# Side-chain changes in a minibinder against the MunI regulatory protein

The target is the bacterial MunI regulatory protein. Its site consists mainly of helical surfaces from both ends of the chain, together with the C-terminal loop.

Target sequence: MPKASVKTIFGTALRSLREERGYSQEHLAERAGLHRNYVGGVERGERNIALENIVKLAQALSVRAKDLFDALP

Starting minibinder, 77 residues: SEEDEKAAEEIVKRYGQKASFIKDPRLRRLLYEARISLLGQLIAQLESEGLKSPLSKEVYEDFVKLRKRYKEAKAKV

Backbone model:
């Protein structure tokens, strides 16, 4: 399971990529097949990230899964 | 260590897209370690699932290369 600091870093990167595309959290969730509350929680660093959901989010954003990590500091 | 993780979270919230502002080498190492650990878990999961699709193979290769990059970066801190 990721440490709390990794959850925050990942969530910040996710929010940045989502905002670049002009997507709301609801729209990103719909594209990824995830619940809006889940996307919001991930962005705030409040939820763990499963591999399956990482892939779904990357596909919804039209990026590779590694880009969600590559945007981190 | 819990205090360090909290400090890292505060820094990321303030400077998340500008990693160059993270000057404390202890916190920088901690952030690299977290990435290395998480990628290691994801790589192991992909290996256990058998890399059955072109997508899973692509993700696996990307994560392996990225984890190596973070290990090299950590070594320079």

All structures and effects described here come from computation rather than experiment. Residues belong to the binder unless labelled as the target's.

Initially, binder helix 1 lies against target T8, I9 and T12, helix 2 covers target V6, L51, I54 and F69, and helix 3 runs along target R64 to D70. Each trial modifies the working design, meaning the best variant so far.

## L31F and Q38 in place of L38

The model estimates that L31F and L38Q, both in helix 2, greatly boost binding. L31 touches target I9, whereas the larger F31 also reaches target A71, plausibly bridging the target's first helix and terminal loop. Q38, though polar, retains leucine's contacts with target V6 and F69. Elsewhere, R69 gains a hydrogen bond to the backbone of target P73. Neither change can be credited alone, and both enter the working design.

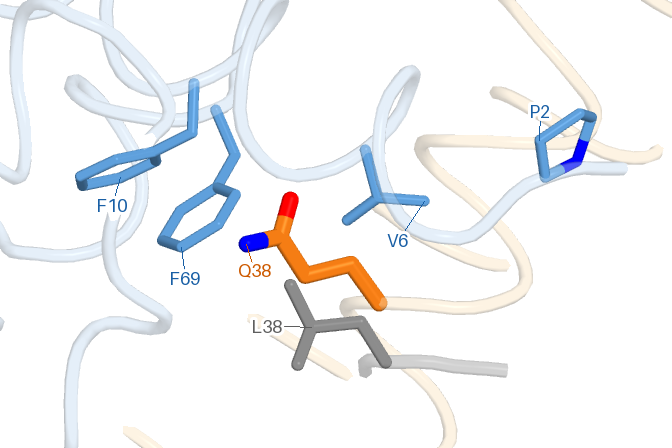
L38Q near target V6, F10 and F69, with the old side chain gray, the new one orange and target residues blue. In every panel, a dashed line is a polar contact in that particular model; only those that persist from model to model count as bonds in the text.

## L66Y and Y70V

Owing to L66Y and Y70V in helix 3, the complex is predicted to weaken sharply. Beforehand, L66 rests on target F69 and D70, while Y70 touches target L72 and hydrogen-bonds to the backbone of target F69 and A71. The variant cannot be placed reliably and is dropped. Valine's lack of reach and of a hydroxyl is one possible cause.

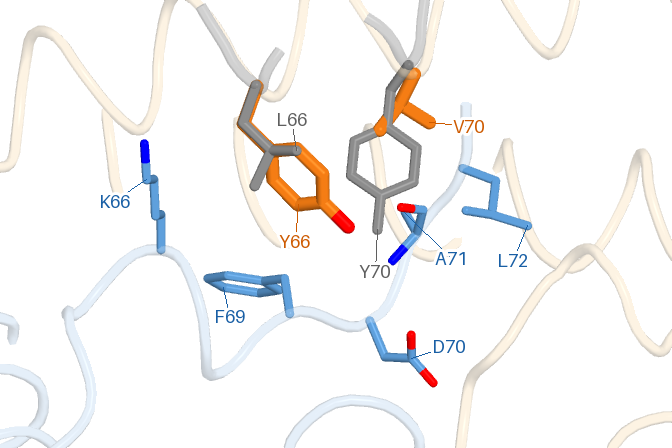
L66Y and Y70V beside target F69, D70, A71 and L72.

## R35E and D62N

The R35E and D62N variant has far lower predicted affinity than the working design. R35, in helix 2, contacts target F69 and hydrogen-bonds to its backbone; D62, in helix 3, forms a salt bridge with target R64 and touches target K66. No dependable structure emerges, but glutamate cannot donate that hydrogen bond, and asparagine lacks the bridging charge. Neither is kept.

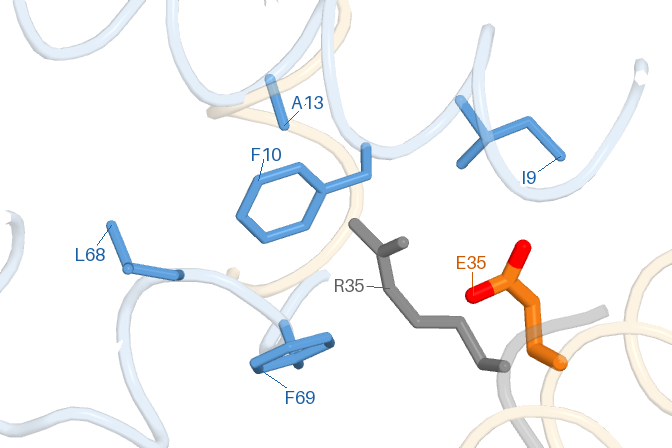
R35E overlaid on the earlier design's pose, near target I9, L68 and F69.

## Q38R and D62E

With Q38R and D62E, the modelled complex seems much more loosely bound, and both are set aside. Its geometry is uncertain. Arginine may fit poorly where Q38 meets the hydrophobic target V6 and F69, while the longer glutamate could misalign the salt bridge to target R64.

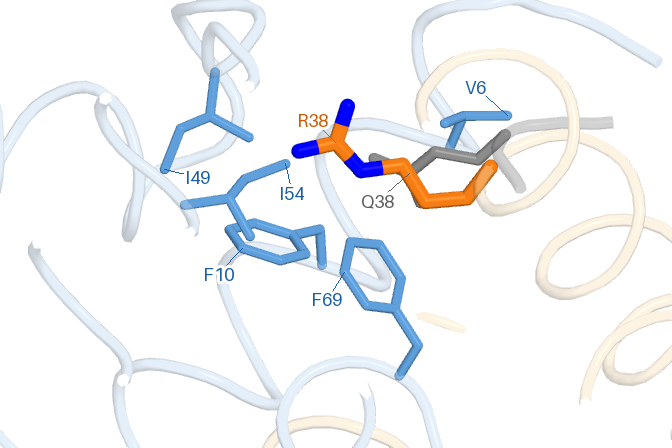
Q38R overlaid on the earlier design's pose, near target V6, F10 and F69.

## A34I and F63W

In silico, affinity declines steeply with A34I and F63W, so the working design stands. A34, in helix 2, sits against target V6, and F63, in helix 3, against target A65, K66 and F69. Both replacements add bulk and may crowd the interface, though there is no trustworthy arrangement to confirm this.

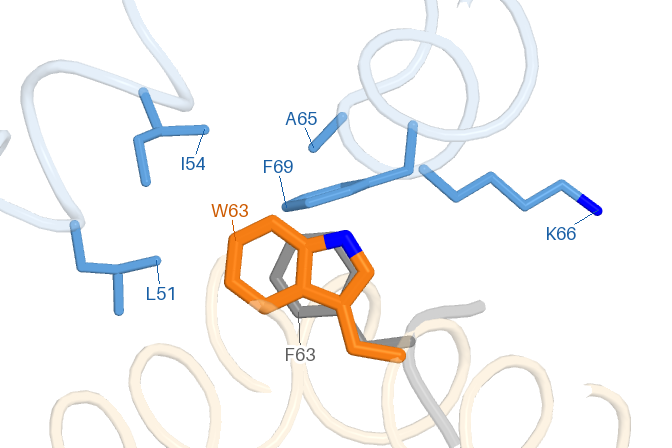
F63W beside target A65, K66 and F69.

## Q17A

The model estimates that Q17A, in the loop after helix 1, leaves binding about the same. Glutamine lies against target A13, L17 and A71, whereas alanine only grazes target T12, A13 and A71. R69 also loses its hydrogen bond to target P73. The glutamine apparently contributes little overall, and the change is not adopted here.

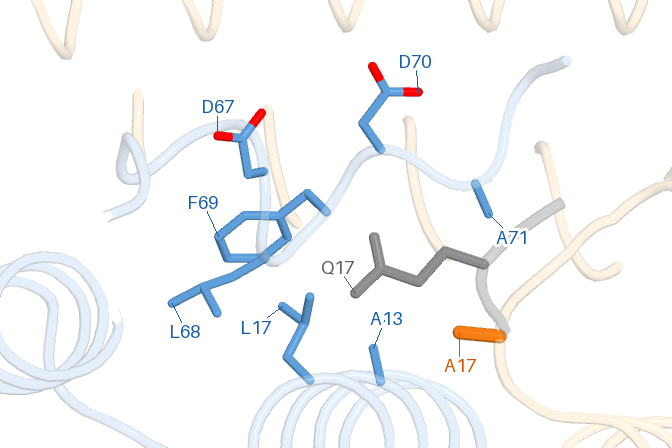
Q17A near target A13, L17 and A71.

## A8L

Owing to A8L in helix 1, the complex is predicted to strengthen. Alanine has no consistent partner, while leucine brushes target S5 and I9, and E5 gains a salt bridge with target K3. Such light contact hardly explains the gain, which may be indirect, through the seating of helix 1. A8L joins the working design.

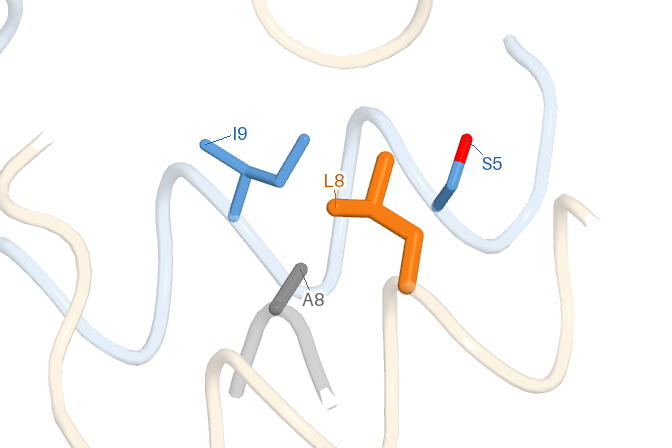
A8L beside target S5 and I9.

## A19Q

Variant A19Q is similar to the working design in predicted affinity and is not retained. This loop position trades a backbone-to-backbone hydrogen bond with target A71 for contact with target P73. Meanwhile, Q17 gains hydrogen bonds to target T12 and the backbone of target I9, so gains and losses may cancel.

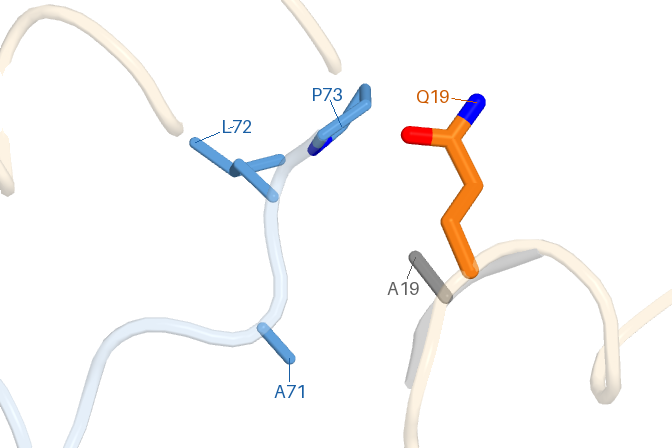
A19Q beside target A71, L72 and P73.

## A19I

With A19I, the modelled complex seems about as tightly bound as before. The backbone bond to target A71 again disappears, and isoleucine merely skims target A71 and P73. Position 19 appears to tolerate both polar and hydrophobic side chains, and alanine stays.

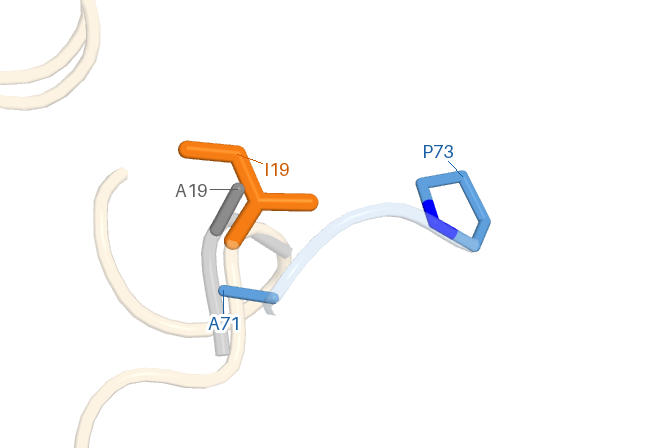
A19I beside target A71 and P73.

## V59I and Y70S

In silico, the V59I and Y70S variant's affinity falls far below that of the working design. In helix 3, I59 adds target V55 to valine's contact with target A65, but S70 loses tyrosine's hold on target F69, A71 and L72. Helix 1 also loses contacts, including the E5 salt bridge, although helix 2 gains some. Serine is probably too short to deliver its hydroxyl to the target backbone. Both changes are dropped.

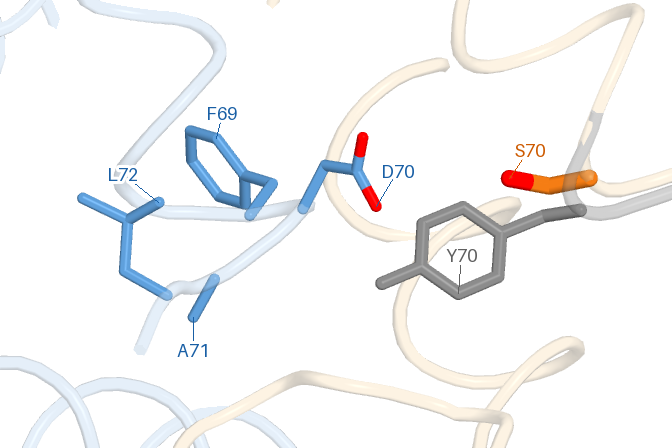
Y70S near target F69, A71 and L72.

## E9F and Q17F

The model estimates that E9F and Q17F greatly diminish binding. E9, in helix 1, contacts target A4, S5 and T8, hydrogen-bonding to the last; F9 keeps only nonpolar contact with target T8, which K13 no longer touches. F17 spreads from target A13 onto target T12, S16 and A71. The loosened helix 1 may outweigh that added coverage, and neither change is kept.

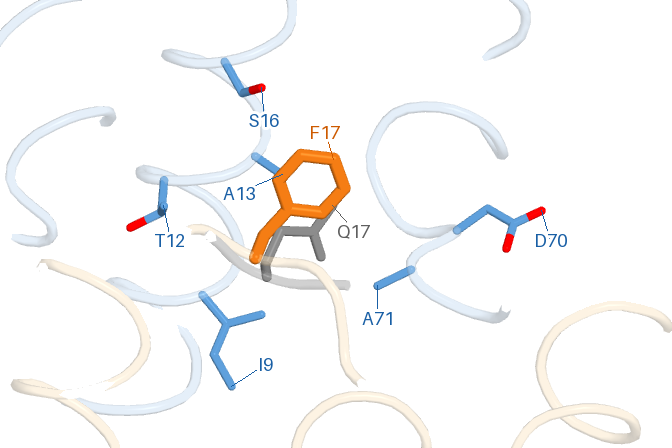
Q17F among target T12, A13, S16 and A71.

## R35L and F63Y

Owing to R35L and F63Y, the complex is expected to weaken. L35 touches target I9 but gives up arginine's hydrogen bond to target F69. Y63 preserves phenylalanine's contacts and adds a hydrogen bond to the backbone of target A65, while R69 loses its salt bridge to target D70. The new bond apparently fails to offset the losses, and the pair is discarded.

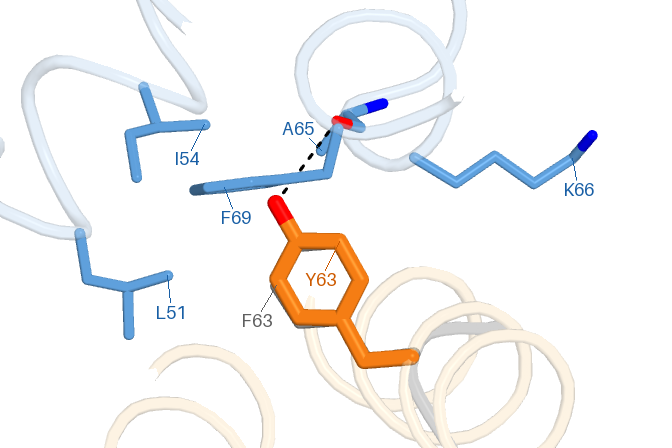
F63Y beside target A65, K66 and F69.

## F31I and R69W

Predicted affinity is far lower for the F31I and R69W variant, which is not carried forward. Where F31 spans target I9 and A71, isoleucine scarcely reaches the former. In helix 3, W69 stays against target L72 but forfeits the salt bridge to target D70. A19 also loses its backbone bond to target A71, suggesting a poorer grip on the terminal loop.

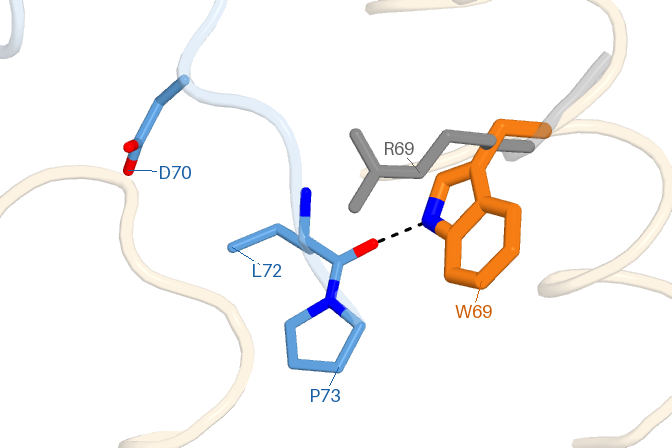
R69W near target D70, L72 and P73.

## R69M

With R69M, the computed complex seems about as tightly bound, and arginine stays. Methionine likewise keeps contact with target L72 without the salt bridge to target D70. That bridge therefore looks dispensable, and the preceding loss more likely reflects F31I or tryptophan's bulk.

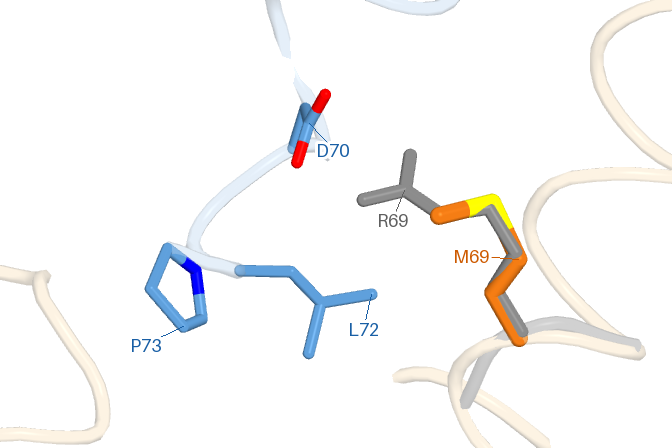
R69M near target D70, L72 and P73.

## L39E and F63P

In silico, affinity drops sharply with L39E and F63P, and both are rejected. L39, in helix 2, and F63 both press against target F69 in the working design. The variant has no reliable placement, but glutamate would bring charge to a hydrophobic patch, and proline would remove an aromatic ring and could distort helix 3.

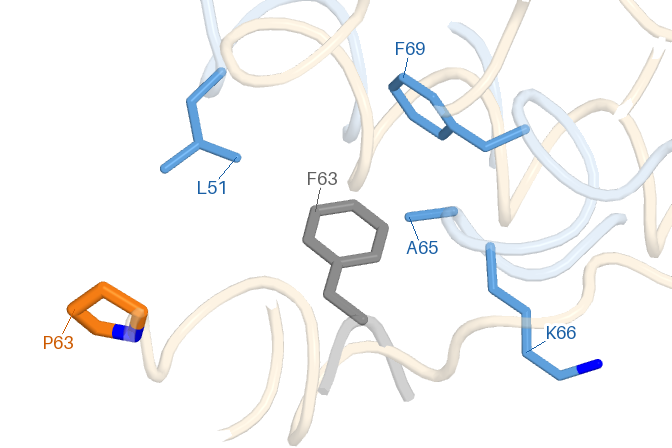
F63P overlaid on the earlier design's pose, near target A65, K66 and F69.

## L46A and E58D

The model estimates that L46A and E58D diminish binding. In helix 2, alanine retains only a trace of leucine's contact with target L51. In helix 3, aspartate keeps the charge but loses glutamate's salt bridge to target R64. Reach seems to matter, even though Q45 gains a hydrogen bond to the backbone of target L51. Neither change is adopted.

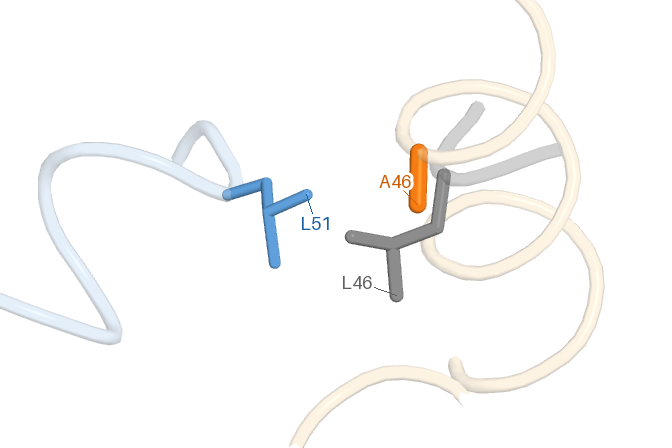
L46A beside target L51.

## Q17A and L66W

Owing to Q17A and L66W, the complex is predicted to strengthen, and both are kept. W66 extends leucine's contacts with target F69 and D70 to target K66 and L72. A17 settles against target I9, T12 and A13, where glutamine meets only the last. The R69 salt bridge and the R35 hydrogen bond to target F69 are lost. Since Q17A alone is neutral in an earlier background, the broad tryptophan ring is the likelier contributor, although the two may cooperate.

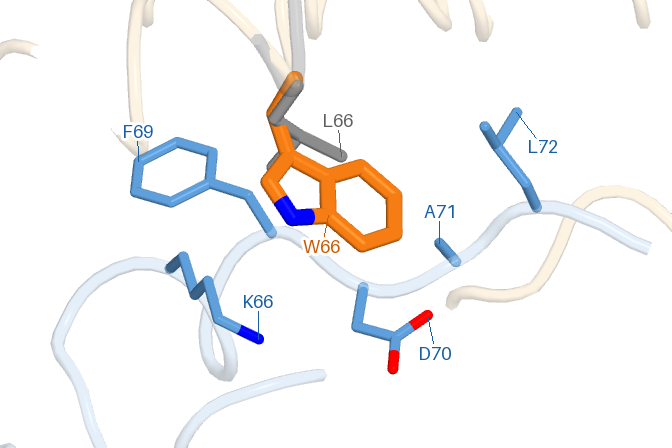
L66W against target K66, F69, D70 and L72.

## The design with A8L, Q17A, L31F, L38Q and L66W

The best design overall combines these five changes. It has a confidently modelled interface and is predicted to bind far better than the start.

Final sequence: SEEDEKALEEIVKRYGAKASFIKDPRLRRLFYEARISQLGQLIAQLESEGLKSPLSKEVYEDFVKWRKRYKEAKAKV

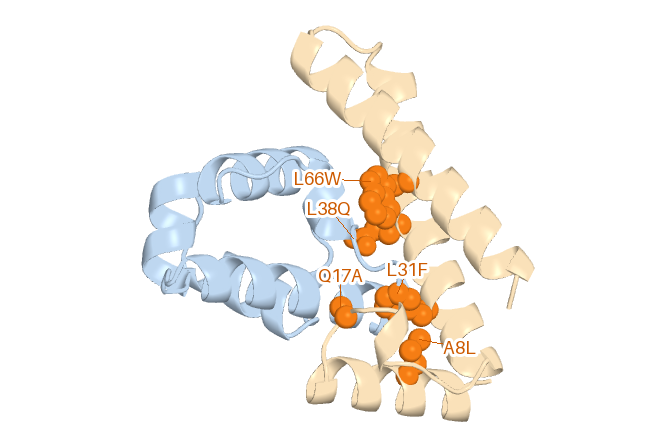
The final complex, with the target pale blue, the binder pale orange and changed side chains as orange spheres.

The predictions favor a largely hydrophobic surface around target F69, L51 and I54, supplied by L39, L42, L46 and F63, with neutral Q38 alongside. They also favor aromatic side chains at positions 31, 66 and 70 against the target's terminal loop, and leucine at position 8. Polar groups complete the interface: R35 and Y70 bond to the target backbone, E9 to target T8, E5 to target K3, and E58 and D62 to target R64.

Position 19 appears permissive, and position 69 accepts methionine. The predictions disfavor shortening residues 31, 46, 58 or 70, placing charge at 38 or 39, replacing E9, R35 or D62, and putting tryptophan or proline at 63. Each of these cautions rests on paired changes, so the individual costs remain uncertain.